User: The target is a SnoaL-like protein from Microbacterium agarici, possibly just one domain of it.

Target sequence: MEINLPSDCGNAPRTIIVGEFVAKWAQGESDAVAEWLADEARWSIVGEGTHLGPRGSREAIPRITAERLDVLSIVAHGRFASCDGYLEAGTTRIAFSHVFRFAGASKSAKVAELRTYLVQTS

Starting antibody Fv, heavy and light chains: VH: EVQLLESGGGLVRPGGSLRLSCAASEFTFDDYEMVWVRQAPGKGLEWVSAISYDGSNTYYADSVKSRFTISRDNSKNTLYLQMNSLRAEDTAVYYCARDKGPRSDASDLWGRGTLVTVSS VL: QSVLTQPPSVSAAPGQKVAVSCSGSSSNIGGTYVSWYQQLPGTAPKLLIYDNKPASSGIPDRFSGSKSGTSATLGITGLQTGDEADYYCGTSTVLPRQEVFGGGTRLTVL

The predicted pose of the binder on its target:
Amino acid sequence: MEINLPSDCGNAPRTIIVGEFVAKWAQGESDAVAEWLADEARWSIVGEGTHLGPRGSREAIPRITAERLDVLSIVAHGRFASCDGYLEAGTTRIAFSHVFRFAGASKSAKVAELRTYLVQTS
Amino acid sequence: EVQLLESGGGLVRPGGSLRLSCAASEFTFDDYEMVWVRQAPGKGLEWVSAISYDGSNTYYADSVKSRFTISRDNSKNTLYLQMNSLRAEDTAVYYCARDKGPRSDASDLWGRGTLVTVSS
Amino acid sequence: QSVLTQPPSVSAAPGQKVAVSCSGSSSNIGGTYVSWYQQLPGTAPKLLIYDNKPASSGIPDRFSGSKSGTSATLGITGLQTGDEADYYCGTSTVLPRQEVFGGGTRLTVL
């Protein structure tokens, strides 16, 4: 998979964590993603379903068999973060946005809530 | 050997209800998403419904939405399909199947099916 | 109408080869893995091909898959009379989650 992360979002620990999380998510590495989820995490794929706890990652990874991830932006503030971008497989393109709520403001806090918005653009 | 065994099929009148069961054996049932697929006599395969490994998310084909309810009991290794407001077009063999894994909705284990006939 | 389009039938002689096509869209085949199922007369479907390869070690290498754009193809070489069956392509939609099948192709070995 080709992975393109934004270069202008800084080096804050939470920005780096979100970049790694979304890259593992795009690659379908559910075990790696699960390591960041709190025990009672709620991960909503908006309009499709809500996946609970670290095991919920097994169903929250993308259905698209992407060859390319482009992350356009990563924004973090306090216990919140967001990112957006595209997944591509051949002529199929999915735009995404993730909105994270961490369990606390510390850099080691796990994800307590995550909302993922997906839109097919081609 | 790993197995899925459907039961509960039969003859029912239009507007009636029926509950299908699928007993699983020889694999860790709660590791897998489960599906129902049906096949009308002389016709092709039609996906009906799917349920997540822990039962927390359910998915339905538009043709059965609101009338059918998929569920599972992981302590009994059993998948269910509650079918209400049955119509003649619901007449089919209903297969229970196991999905292969994450990113894959391919069904790698199938039961032998149970026949549901909806007729006046 | 099936979401995925397959020819209703194909035929070839024993020992020959045949291809079964499956046409979809960017909403399904274009962005997801494709599966192929064999249904022998009077039996349940069996997963034959997943991601263009035999789904298990019990399936002969003479069965193969390929995918180009929004279309998939099942290839069968060295045809045997025991290969007479209905063949279905399957996949999921990218969004929302729906599982879809082709209408099926009846293979006759003449």

Where does the antibody sit?

Expert: It covers the target's strand around Thr50, the helix carrying Arg55, Arg58 and Glu59, the loop through Arg63 and Thr65, and a patch around Thr92, Ile94 and Leu118. Antibody residues are labelled heavy or light and numbered sequentially along each chain; the others are the target's. All structures and outcomes here come from a prediction model, and none is measured in an assay.

User: What happens with heavy S52G, light S26D and light R97K together?

Expert: The candidate is predicted to be harmless, but no better, so the starting design remains the incumbent. Light Asp26 adds a hydrogen bond to Thr91, while light Lys97 loses the arginine's backbone bond to Glu48. Heavy position 52 only grazes Glu59 either way, and heavy Asp105 loses its salt bridge to Arg63. Gains and losses may cancel.

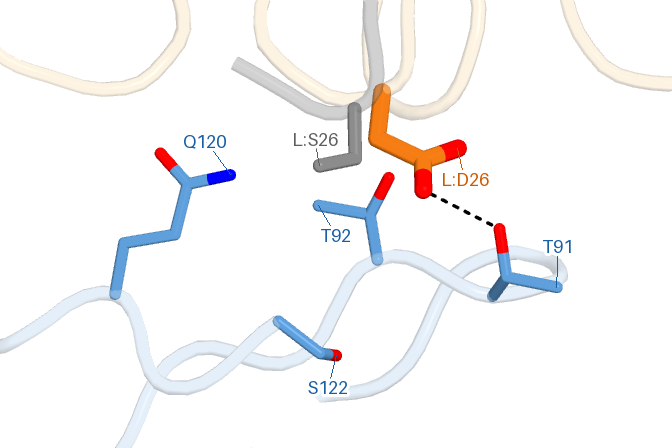
Light S26D near Thr91 and Thr92, with the old side chain gray, the new one orange and target residues blue. The close-ups each come from a single predicted structure, whose polar contacts are dashed; a bond that most other predictions lack is treated as absent in the text.

User: And light R97N alone?

Expert: Predicted affinity is essentially unchanged, and the incumbent stays. Asparagine replaces a positive charge beside Arg63 with a hydrogen bond to it, but gives up the bond to Glu48, apparently an even trade.

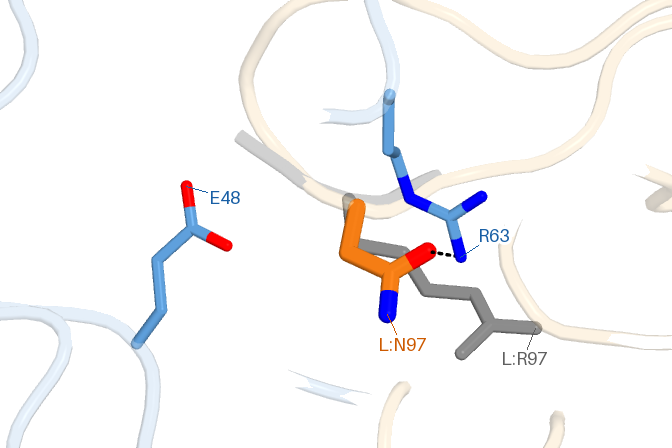
Light R97N with the target's Glu48 and Arg63.

User: How about light S26V, G30Y and G31L?

Expert: The calculation strongly disfavors them and finds no reliable bound arrangement. In the incumbent, light Ser26 bonds through its backbone to Thr92, light Gly31 does so to Thr65, and light Gly30 skims Ala89 and Thr92. Large side chains may crowd this close approach, though no single mutation can be blamed.

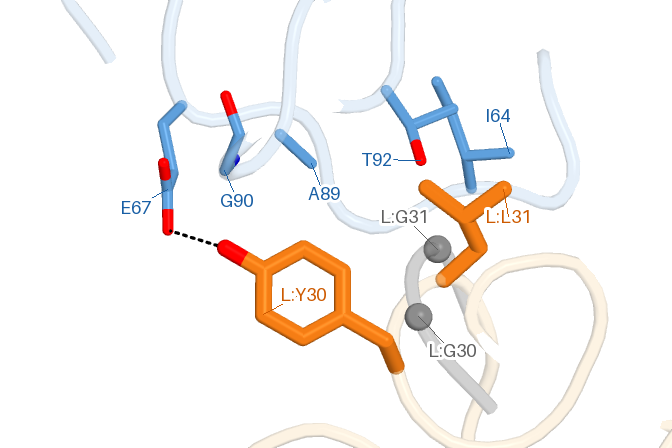
Light G31L and G30Y near the target's Ile64, Ala89 and Thr92.

User: What about heavy D31Y with light G30M?

Expert: This pair is expected to hurt badly, leaving the model unsure how the antibody docks. Tyrosine cannot make heavy Asp31's salt bridges to Arg55 and Arg58, and methionine adds bulk in place of light Gly30. Either could be responsible.

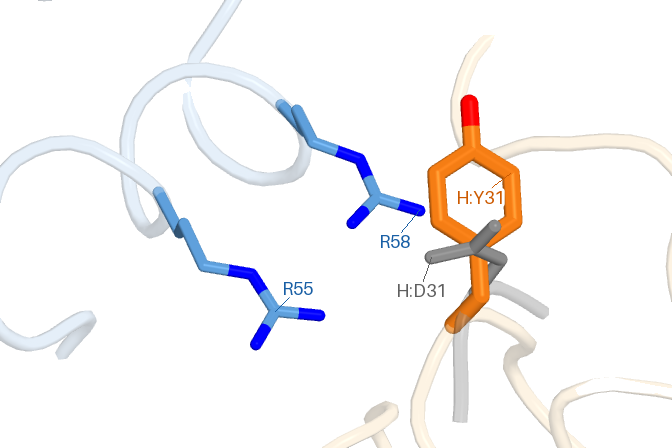
Heavy D31Y with the target's Arg55 and Arg58.

User: What does heavy Y53H do?

Expert: It is predicted to be helpful and becomes the incumbent. Tyrosine hydrogen-bonds to the backbone of Arg55 and Gly56. Histidine still rests against Arg55 and Glu59, but bonds to Glu59 instead, through both side chain and backbone. Heavy Asp30 also gains a salt bridge to Arg55, and heavy Arg103 a bond to Ile64's backbone. The smaller polar ring seems a better partner for the glutamate.

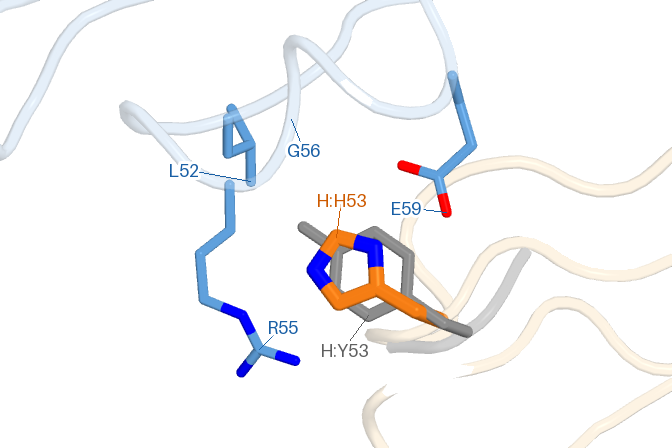
Heavy Y53H with the target's Arg55, Gly56 and Glu59.

User: And light V94P?

Expert: Predicted affinity decreases sharply, so it is dropped. Proline keeps valine's contact with the target's Ile94 and adds Ile64, but the backbone hydrogen bond to Arg63 disappears, as does heavy Glu33's contact with Glu59. Proline lacks an amide hydrogen and restricts the backbone, which may distort this loop.

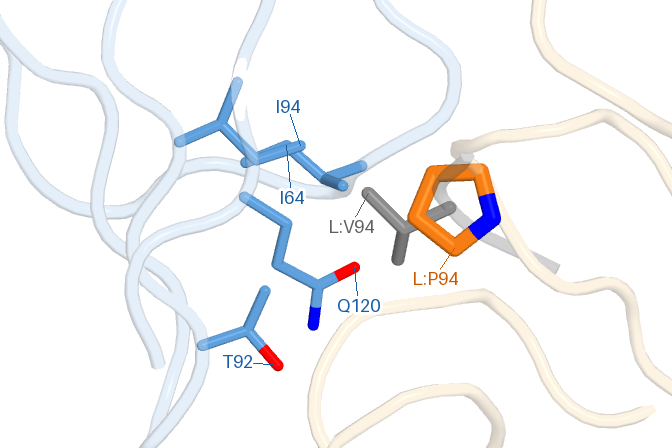
Light V94P with the target's Ile64 and Ile94.

User: How do heavy D31Y and N57D fare together?

Expert: They are predicted to be very harmful, with no dependable docking. Heavy Asp31's charge pairing with Arg55 and Arg58 is again removed. Heavy Asn57 lies against Gly49 and bonds to His51 and Thr50's backbone, and aspartate lacks its amide donor. Both candidates containing D31Y fare badly, which casts suspicion on it without isolating it.

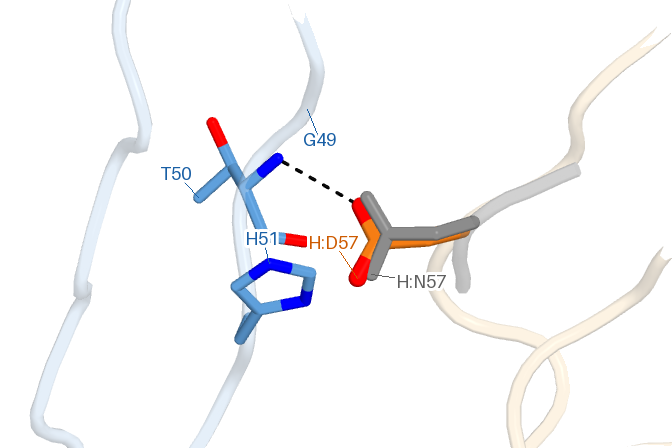
Heavy N57D with the target's Gly49, Thr50 and His51.

User: What about light R97W?

Expert: The calculation disfavors it, and the incumbent stands. Tryptophan keeps contact with Arg63 and removes the like charge, while heavy Glu33 gains a salt bridge to Arg63. These contacts do not explain the decline. Since lysine and asparagine are tolerated, the rigid, bulky ring may fit poorly.

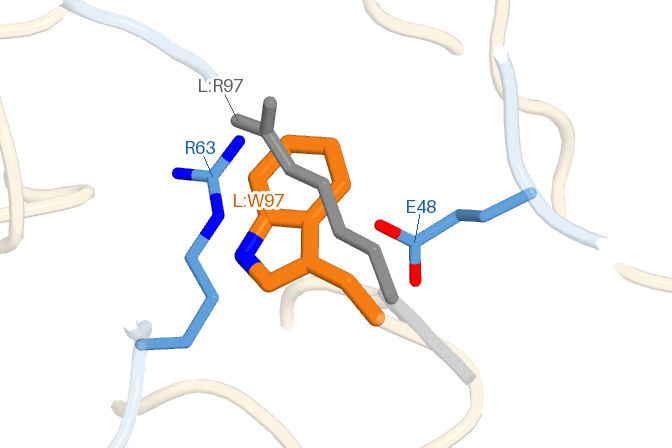
Light R97W beside the target's Glu48 and Arg63.

User: And light G30N?

Expert: It is expected to hurt and is not kept. Asparagine gains a hydrogen bond to Thr92, which glycine only brushes, but that is evidently not enough. With tyrosine and methionine also appearing in poor candidates, this position may need glycine's small size or backbone freedom.

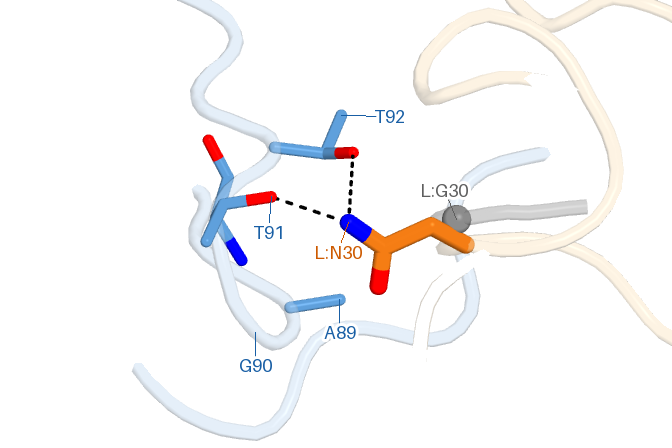
Light G30N near the target's Ala89 and Thr92.

User: What does light Y33F change?

Expert: It is predicted to be harmless, without displacing the incumbent. Both rings lie against Thr65, so the tyrosine hydroxyl appears dispensable.

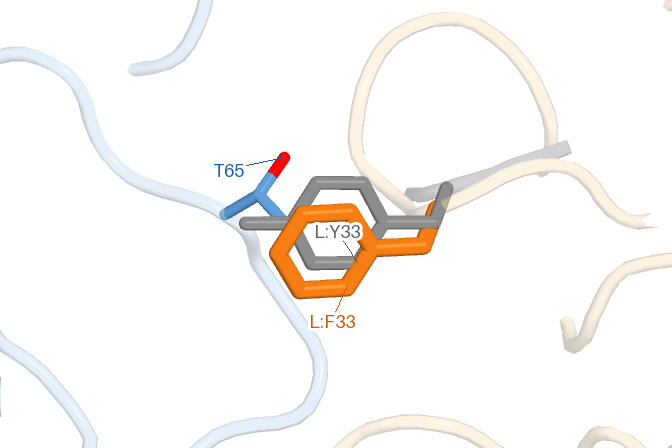
Light Y33F with the target's Thr65.

User: How about heavy S52D?

Expert: The calculation is indifferent, so serine stays. Aspartate reaches His51 with a hydrogen bond, but presses a negative charge against Glu59, which serine hardly contacts. Heavy Asp30 also loses its salt bridge to Arg55. These effects plausibly offset each other.

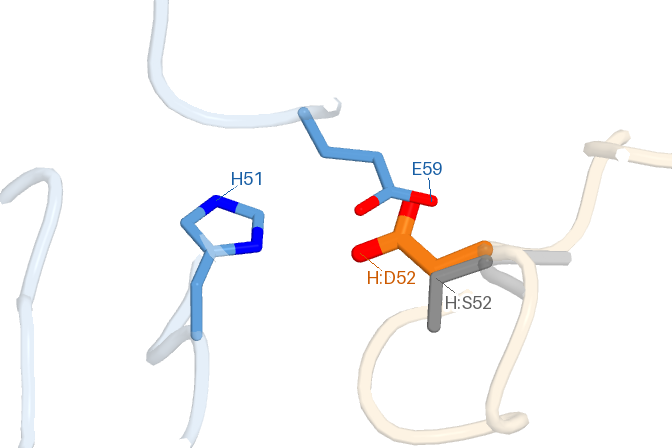
Heavy S52D with the target's His51 and Glu59.

User: And light Y33I with light P96A?

Expert: Predicted affinity increases, making this the new incumbent. Light Ile33 keeps the contact with Thr65, and light Ala96, like the proline, sits at the margin near Glu48. New packing appears elsewhere: heavy Pro102 on Ile61, light Ser92 on Arg63 and light Val94 on Ile64. Some contacts go, including heavy Asp31's salt bridge to Arg58. The loops may settle more snugly, but neither mutation can take the credit alone.

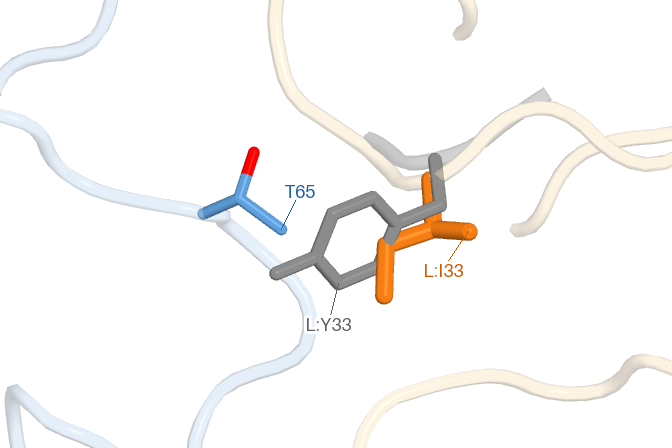
Light Y33I with the target's Thr65.

User: What happens with heavy S56I, heavy P102R and light G31A?

Expert: The calculation favors this candidate, which takes over as incumbent. Heavy Ile56 gives Leu52 a hydrophobic partner where serine scarcely reaches. Light Ala31 keeps the backbone bonds to Thr65 and adds contact with Thr92, whereas heavy Arg102 gives up proline's packing against Arg58 and Ile61. Heavy Tyr59 gains a hydrogen bond to Glu48, and heavy Asn57 loses its bond to His51. The added nonpolar contact may drive the gain, though the mutations are not separated.

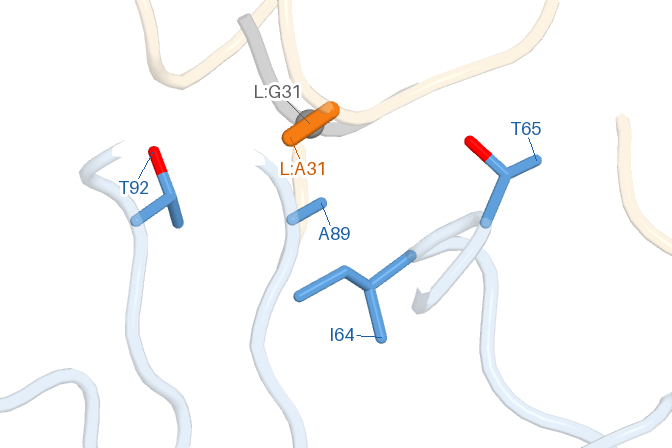
Light G31A with the target's Ile64, Thr65, Ala89 and Thr92.

User: And heavy S52N?

Expert: It is expected neither to help nor to hurt, and the incumbent stays. Asparagine adds a hydrogen bond to Glu59, while heavy Asp31 loses its backbone bond to Arg58. Glycine, aspartate and asparagine all leave the outcome level, suggesting a permissive position.

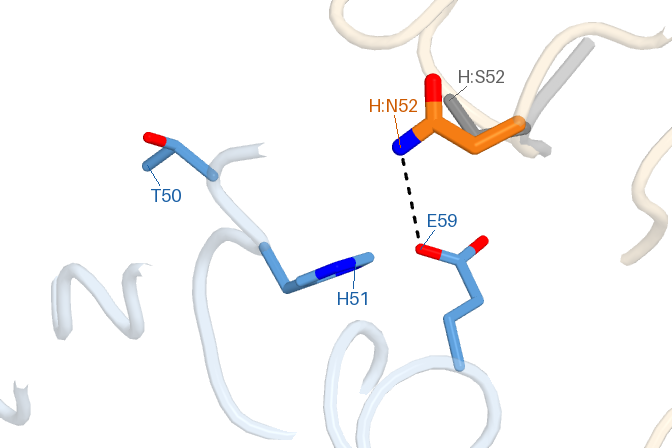
Heavy S52N near the target's His51 and Glu59.

User: What about heavy S104T with light L95D?

Expert: The pair is predicted to be harmful and is set aside. Light Asp95 abandons leucine's packing against Ile94 and Leu118, a greasy patch ill suited to a charge. Heavy Thr104 loses only a faint contact with Arg63, but heavy Asp105's salt bridge to Arg63 and heavy Tyr59's bond to Glu48 also go. Losing the leucine is a plausible cause, though not an isolated one.

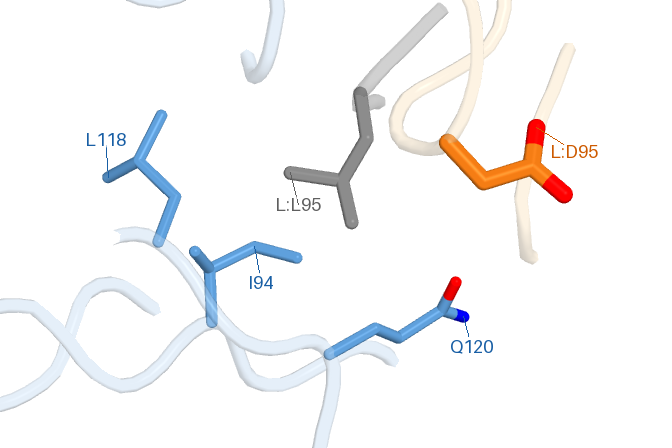
Light L95D with the target's Ile94, Leu118 and Gln120.

User: How do heavy D30R, light S26R and light L95Y fare?

Expert: Predicted affinity decreases, so the incumbent holds. Heavy Arg30 loses the aspartate's backbone bond to Arg55, perhaps through charge repulsion. Light Tyr95 leaves Ile94 and Leu118, and heavy Tyr59 loses Glu48. Light Arg26 keeps the bond to Thr92 and reaches the backbone of Thr91 and Ser122, which apparently does not compensate.

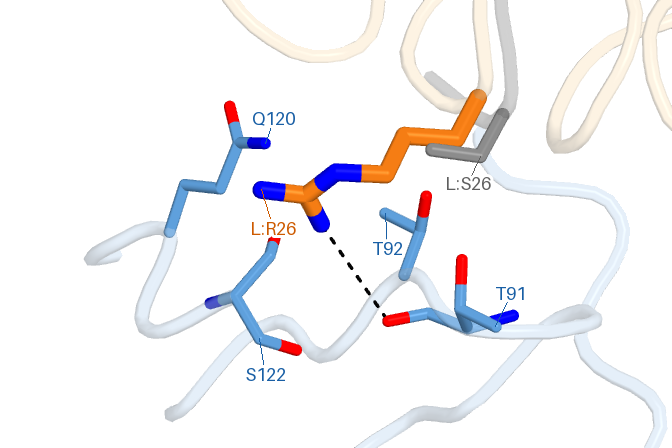
Light S26R with the target's Thr91, Thr92 and Ser122.

User: Which design comes out best overall?

Expert: The one carrying heavy Y53H, S56I and P102R with light G31A, Y33I and P96A. Its predicted affinity is far above the start's, and its interface is modelled with confidence.

Final sequence: VH: EVQLLESGGGLVRPGGSLRLSCAASEFTFDDYEMVWVRQAPGKGLEWVSAISHDGINTYYADSVKSRFTISRDNSKNTLYLQMNSLRAEDTAVYYCARDKGRRSDASDLWGRGTLVTVSS VL: QSVLTQPPSVSAAPGQKVAVSCSGSSSNIGATIVSWYQQLPGTAPKLLIYDNKPASSGIPDRFSGSKSGTSATLGITGLQTGDEADYYCGTSTVLARQEVFGGGTRLTVL

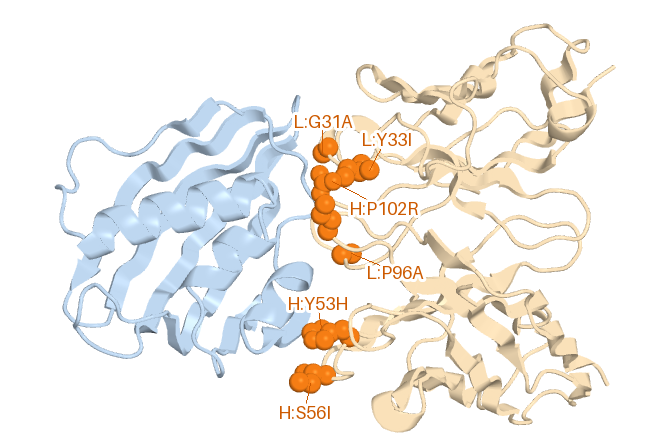
The whole final complex, with the target pale blue, the binder pale orange and side chains that differ from the start as orange spheres.

User: So what does this target want from a binder?

Expert: At the helix, the predictions favor histidine at heavy 53 for Glu59, the only improvement traced to a single mutation, and aspartates at heavy 30 and 31 facing Arg55. Along the strand, they favor hydrophobic heavy Ile56 against Leu52, with polar heavy Asn57 and Tyr59 bonding to Thr50 and Glu48. The best design also holds the target's backbone with heavy Arg103 and pairs heavy Asp105 with Arg63.

On the light chain, they favor glycine at 30, a small residue at 31 bonding to Thr65, and an aliphatic side chain at 33, although an aromatic ring also makes that contact. Light Val94 and Leu95 cover the hydrophobic patch of Ile64, Ile94 and Leu118. Heavy 52 tolerates several small residues, and light 97 accepts arginine, lysine or asparagine.

The calculation disfavors asparagine at light 30, proline at light 94 and tryptophan at light 97. Less certainly, because the evidence comes from combined mutations, it argues against bulk at light 30 and 31 and against replacing heavy Asp30, heavy Asp31 or light Leu95.